# Designing a minibinder against the ribonuclease VapC

Target, ribonuclease VapC from Azospirillaceae: MRVVLDASVAIKLATTEPDSYRAQPLVYCGLHAPDLMFAEITNIIWKKQARGDLTAELGQQALDALSSLRLTVTPSRDLMGMALELASARSHPAYDMFYVALAVRSGIPLITADTRLVGRIRALSPTPSWAYLITPLAEFQPG

Starting minibinder, 64 residues: MDKELAKLLARFLSIRLQQKYGKKPSKEFVDKAVERFEKSDGSPEDLPKVVEELVEEFKEELKQ

In silico complex, binder last:
Amino acid sequence: MRVVLDASVAIKLATTEPDSYRAQPLVYCGLHAPDLMFAEITNIIWKKQARGDLTAELGQQALDALSSLRLTVTPSRDLMGMALELASARSHPAYDMFYVALAVRSGIPLITADTRLVGRIRALSPTPSWAYLITPLAEFQPG
Amino acid sequence: MDKELAKLLARFLSIRLQQKYGKKPSKEFVDKAVERFEKSDGSPEDLPKVVEELVEEFKEELKQ
Repeated sequence: MRVVLDASVAIKLATTEPDSYRAQPLVYCGLHAPDLMFAEITNIIWKKQARGDLTAELGQQALDALSSLRLTVTPSRDLMGMALELASARSHPAYDMFYVALAVRSGIPLITADTRLVGRIRALSPTPSWAYLITPLAEFQPG
Repeated sequence: MDKELAKLLARFLSIRLQQKYGKKPSKEFVDKAVERFEKSDGSPEDLPKVVEELVEEFKEELKQ
């Protein structure tokens, strides 16, 4: 099974969050991501360190472990046209739309912990034909 | 699962355990975790159970 991984779900592999156990089976999937995911992961880890939720040492260990994931990485340059089109149609922040664009273009589900993103897409009228690809982590069932 | 994926899962678990409990898992614990993950089929039924068992074993080792 192939999935598009977002940064908020990727971080649950390497740090403790209440729902981290839901992300564990994803390591068995064919993982895809836009290259901007690495910048977002770095920012999330920095924020956790700034809050005192991670030491500098553990933050670096988390980055190193996440860099070892076998990922099929798509350059964000290849996605930006579709991402902008999607963002404009919905008044969404463009960053989220890079992940949506990758999922839609490739026909691969996006697994996301952002329930507001999922809710906004499912509430579109008419509902986009690709809305079924946007899968909340809580509903993810590998296999 | 393959050995390299099992090692990565053990690294992830070790980071999470150190974050949550404040103590770095021993080399012996990490080696045990790799073996347990290698034996797992990675299914949604088995993998969380393996992780839960390893967490409980780590917590017991902290009580020494």

The binder's first helix lies across the target, placing Phe12 in a hydrophobic patch formed by target Leu13, Ala14, Ala65, Leu66 and Leu69. This helix begins near target Val27 and Tyr28 and runs toward target Thr16 and Asp53. The binder's third helix sits beside target Gln24.

All structures and binding outcomes here are computed, not measured in a laboratory. Each round mutates the running best, initially the starting binder, and is judged against it.

## The first and third helices

What follows from Leu5 to Gly and Gln18 to Glu in the first helix, with Pro48 to Lys in the third?

The calculation favors the combination, which becomes the running best. Gly5 gives up most of leucine's contact with target Val27 and Tyr28, but the backbone of binder Ala6 now hydrogen-bonds to that tyrosine, perhaps because there is more room. Lys48 reaches target Tyr21, while Glu18 stays against target Leu58. No single mutation can take the credit.

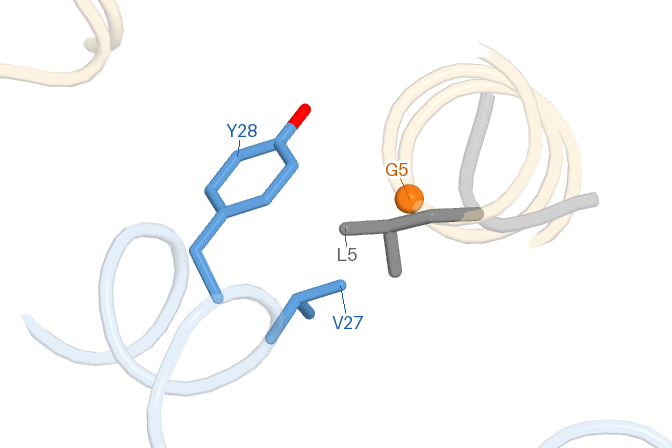
Leu5 to Gly near target Val27 and Tyr28, with the old side chain gray, the new one orange and target residues blue. Here and below, any dashes link polar atoms that lie close in one sampled model; a bond that most other predictions lack is treated as absent in the text.

How do Glu4 to Gln, Ala6 to Glu and Leu8 to Phe fare?

They give a far poorer predicted binder and are dropped. Gln4 hydrogen-bonds to target Arg70, and Glu6 to target Tyr28. However, binder positions 8 and 12 both lose target Val27, so the bulkier ring may disturb how the helix sits.

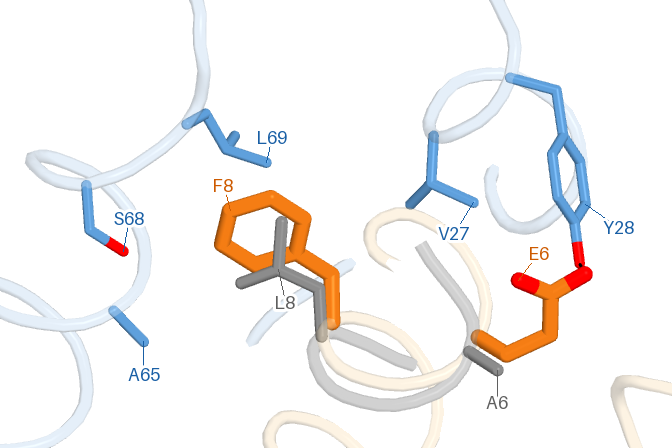
Leu8 to Phe and Ala6 to Glu, with target Val27, Tyr28, Ser68 and Leu69.

What about Glu18 to Ala with Gln19 to Trp?

The model finds this pair less likely to bind, so the running best stands. Trp19 keeps a hydrogen bond to the backbone of target Asp53 but loses glutamine's bond to the backbone of target Thr16. The short Ala18 scarcely reaches target Leu58. Either loss could matter.

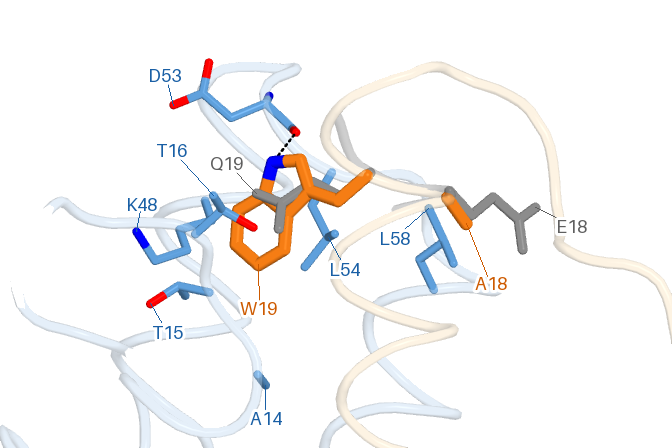
Gln19 to Trp and Glu18 to Ala, with target Thr16, Asp53, Leu54 and Leu58.

What is the effect of Gly5 to Val, Phe12 to Met and Leu47 to Phe?

The calculation strongly disfavors them, and none is kept. Val5 rests against target Val27 and Tyr28, while the Ala6 backbone bond disappears. Met12 retains the hydrophobic patch but loses target Val27, and Phe47 trades target Gln24 for Tyr28. Crowding at position 5 and a poorer fit at 12 are both plausible causes.

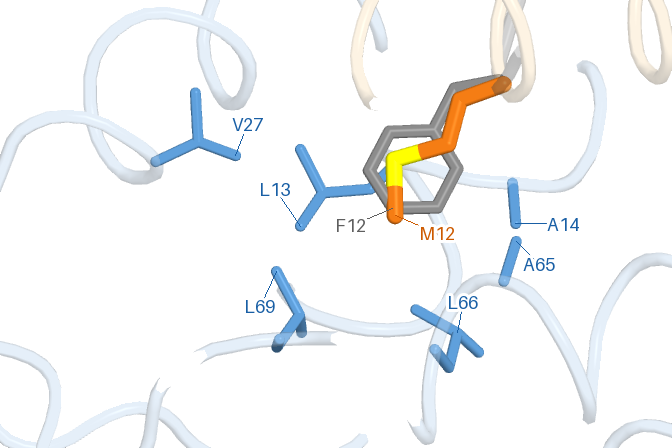
Phe12 to Met, with target Leu13, Ala14, Val27, Ala65, Leu66 and Leu69.

## The face of the third helix

What does Leu47 to Gln do alone?

It is predicted to boost binding and joins the running best. Gln47 keeps leucine's contact with target Gln24 and Pro25 and adds a hydrogen bond to Gln24, as does binder Arg16. An amide can donate and accept hydrogen bonds, which probably suits this polar neighbor better than a hydrocarbon does.

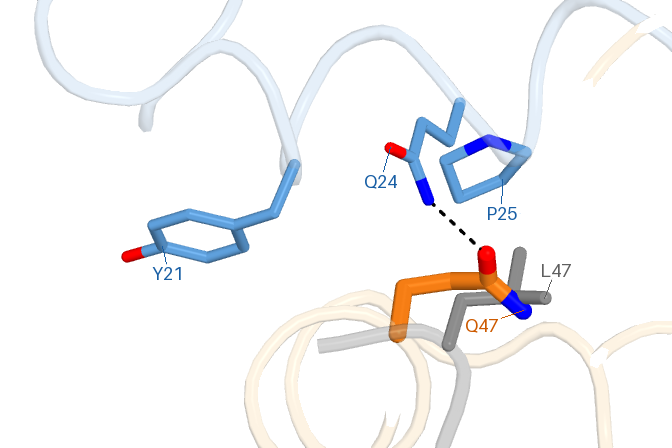
Leu47 to Gln, with target Tyr21, Gln24 and Pro25.

How does the design respond to Pro44 to Val and Val51 to Thr?

It is a better predicted binder, and both mutations carry forward. Position 44 moves from target Pro25 and Pro142 onto target Tyr21 and Arg22. Thr51, similar to valine in size but bearing a hydroxyl, turns a glancing contact with target Gln24 into a hydrogen bond. Either change, or both, may be responsible.

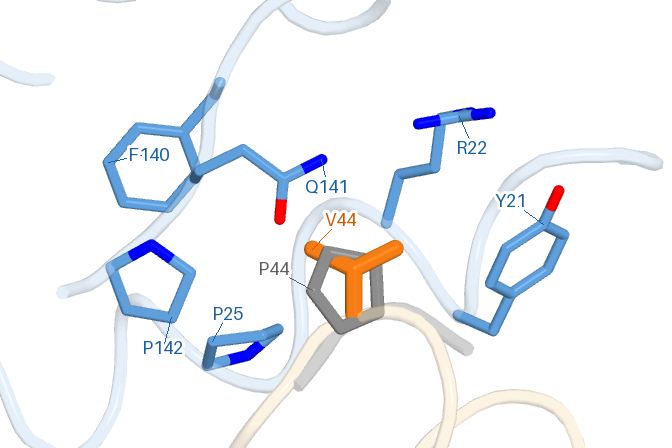
Pro44 to Val, with target Tyr21, Arg22, Pro25 and Pro142.

## The middle of the first helix

What happens with Phe12 to Leu, Gln19 to Lys and, in a loop, Ser43 to Lys?

Binding is predicted to diminish sharply, and the set is discarded. The smaller Leu12 no longer reaches target Leu66 and Leu69, which suggests an underfilled patch. Lys19 loses target Thr15 and Thr16, including the hydrogen bonds to the latter. Position 43 remains at the fringe of the interface.

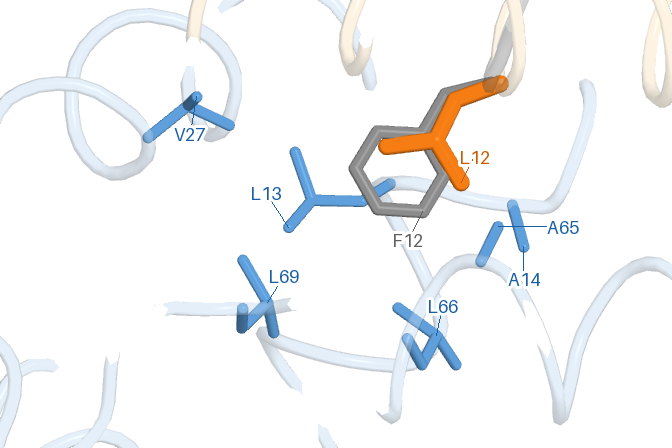
Phe12 to Leu, with target Leu13, Ala14, Ala65, Leu66 and Leu69.

How does Leu8 to Gln compare?

Predicted binding is about the same, and leucine stays. Gln8 still meets target Val27, loses target Leu69 and hydrogen-bonds to the backbone of target Ser68. The polar gain may offset the lost hydrophobic contact.

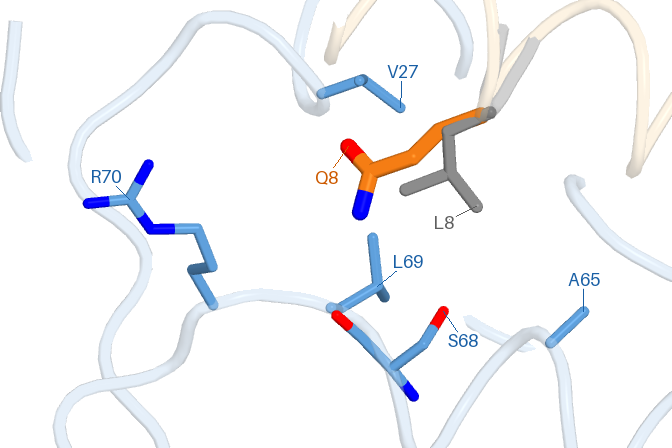
Leu8 to Gln, with target Val27, Ser68 and Leu69.

What comes of Ile15 to Phe?

By the model, the design is far less likely to bind, so isoleucine remains. The ring keeps target Gln61 and Ala62 and adds Ala14 and Leu58. Yet binder Leu8, Arg16 and Gln19 lose their packing against target Ser68, Thr16 and Thr15, respectively. Extra bulk here seems to compromise the fit along the helix.

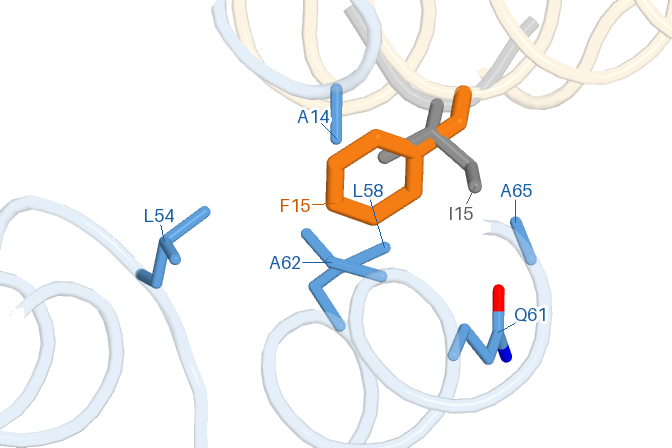
Ile15 to Phe, with target Ala14, Leu58, Gln61 and Ala62.

And Phe12 to His?

The calculation strongly disfavors it, and phenylalanine stays. His12 hydrogen-bonds to the backbone of target Leu13, but its packing in the patch shrinks to target Ala65, and the binder shifts position. Since this mutation comes alone, it is the clearest sign that the patch prefers a large nonpolar ring to a smaller polar one.

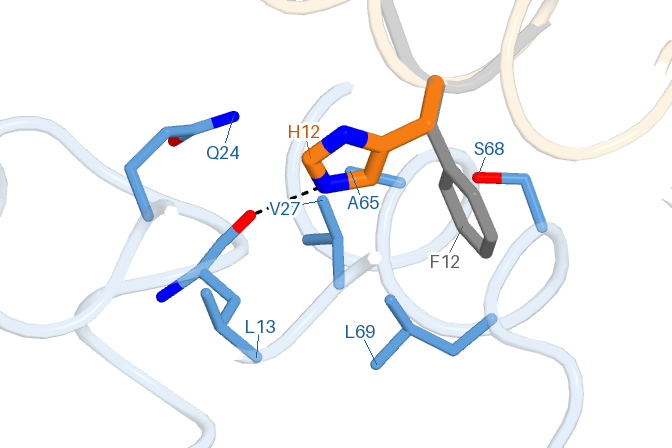
Phe12 to His, with the old binder overlaid on the new pose, near target Leu13, Ala65 and Leu69.

## Along the first helix and the N-terminal loop

Where do Ala6 to Leu, Gln19 to Asn and Lys20 to Ile lead?

The result is a poorer predicted binder and is set aside. Leu6 touches target Tyr28 without alanine's backbone hydrogen bond. Asn19 still bonds to target Asp53 but loses Thr15 and Thr16, possibly because it is shorter than glutamine. Ile20 lies against target Thr16, as lysine does.

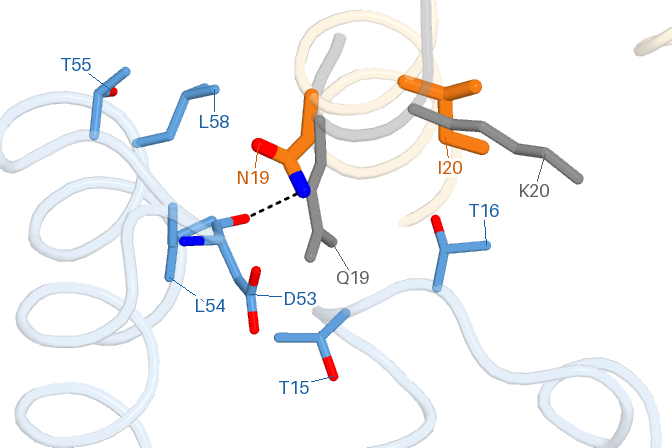
Gln19 to Asn and Lys20 to Ile, with target Thr15, Thr16, Asp53 and Leu54.

What does Met1 to Pro do at the N-terminus?

The prediction is essentially unchanged, and methionine is retained. Either residue rests on target Tyr28. Binder Asp2 loses its contact with that ring, apparently at little cost.

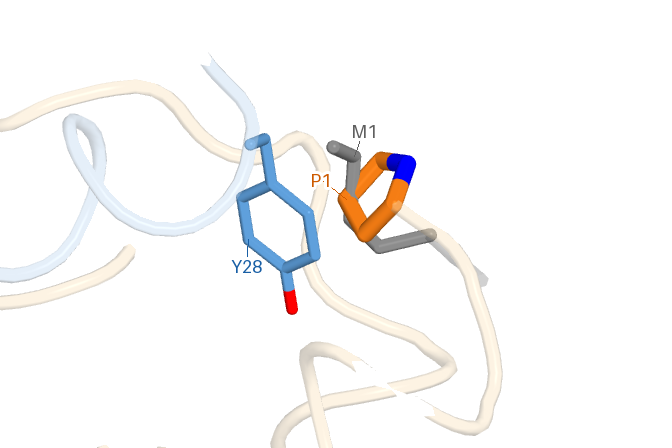
Met1 to Pro, beside target Tyr28.

How do Ile15 to Met, Arg16 to Tyr and, in the second helix, Phe37 to Leu fare?

They are predicted to diminish binding greatly and are not kept. Arg16 hydrogen-bonds to target Leu13, Thr16 and Gln24, whereas Tyr16 merely leans on Thr16. Met15 keeps isoleucine's partners, and position 37 hardly meets the target either way. The lost arginine network is the likeliest cause, though this round does not isolate it.

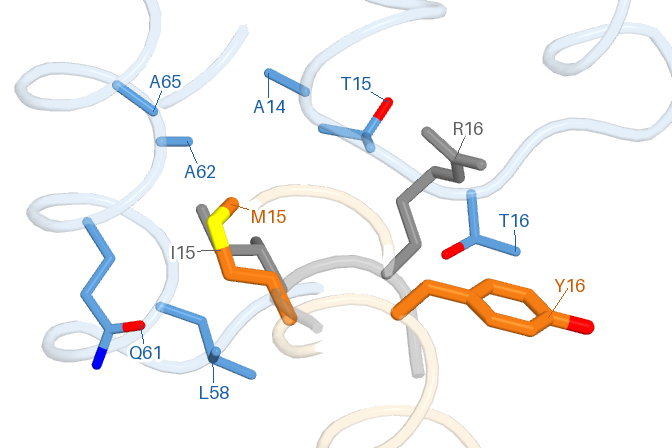
Arg16 to Tyr and Ile15 to Met, with target Thr15, Thr16, Gln61 and Ala62.

What follows from Leu8 to Arg with Gln19 to Arg?

This is a much poorer predicted binder, so the running best holds. Arg8 loses target Leu69 and brings a positive charge near target Arg70, where repulsion is likely. Arg19 bonds to the backbones of target Thr15 and Asp53 but gives up Thr16. Both could contribute.

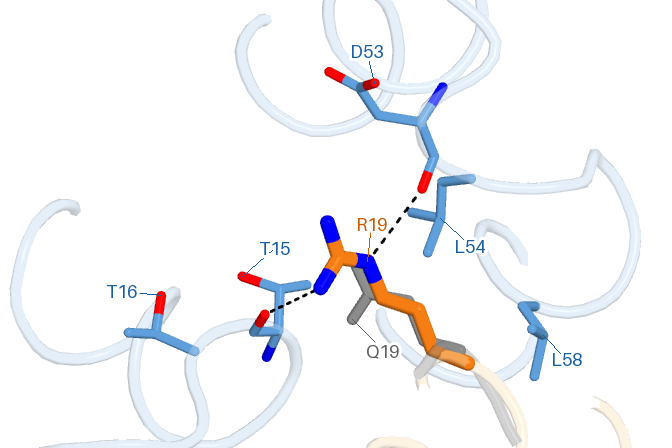
Gln19 to Arg, with target Thr15, Thr16, Asp53 and Leu54.

What about Arg16 to Pro alone?

The calculation disfavors it, and arginine stays. Pro16 touches target Ala14, Thr15 and Thr16 but makes none of arginine's hydrogen bonds, and binder Gln19 loses its bond to the target Thr16 backbone. These losses probably matter, and proline, lacking a backbone NH, may also strain the helix.

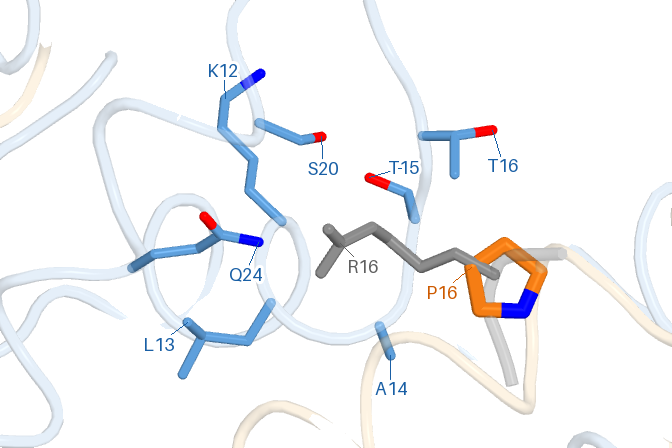
Arg16 to Pro, with target Leu13, Thr15, Thr16, Ser20 and Gln24.

What is the effect of Asp2 to Asn, Gly5 to Asn and Lys20 to Arg?

The model makes binding less likely, and the mutations are dropped. Asn2 loses target Tyr28, while Arg20 keeps lysine's contact with target Thr16. Asn5 presses against target Val27 and Tyr28, and the Ala6 backbone bond vanishes. That bond is also absent with leucine or valine at position 5, suggesting that a side chain there obstructs it.

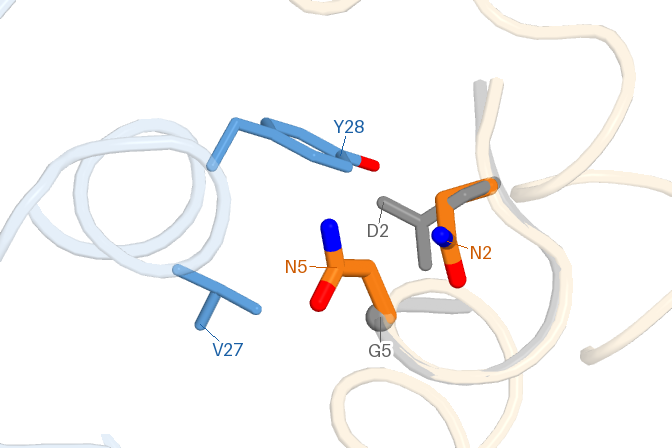
Gly5 to Asn and Asp2 to Asn, with target Val27 and Tyr28.

## The whole interface

The best design overall comes from round 6 and is a far better predicted binder than the start. It carries Leu5 to Gly, Gln18 to Glu, Pro44 to Val, Leu47 to Gln, Pro48 to Lys and Val51 to Thr.

Final sequence: MDKEGAKLLARFLSIRLEQKYGKKPSKEFVDKAVERFEKSDGSVEDQKKVTEELVEEFKEELKQ

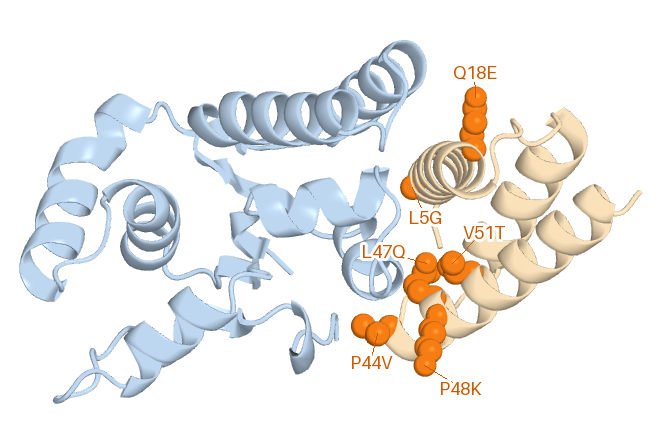
The final complex, with the target pale blue, the binder pale orange and side chains that differ from the start as orange spheres.

On the binder's first helix, the predictions favor Phe12 in the hydrophobic patch, a moderately sized Ile15 beside it, and Arg16 and Gln19 hydrogen-bonding around target Thr16. They also lean toward glycine at position 5, leaving room near target Tyr28. The evidence for positions 5 and 19 comes only from combined mutations. Position 1 tolerates proline, and position 8 glutamine.

On the third helix, they favor polar partners for target Gln24, most clearly Gln47. Thr51 serves the same role, while Val44 and Lys48 cover target Tyr21, though none of these is tested alone.

The predictions argue against a smaller or polar residue at 12, an aromatic ring at 15, replacements that break the hydrogen bonds at 16 or 19, and probably positive charge near target Arg70. New contacts at one position appear to be worth little when they cost the fit elsewhere.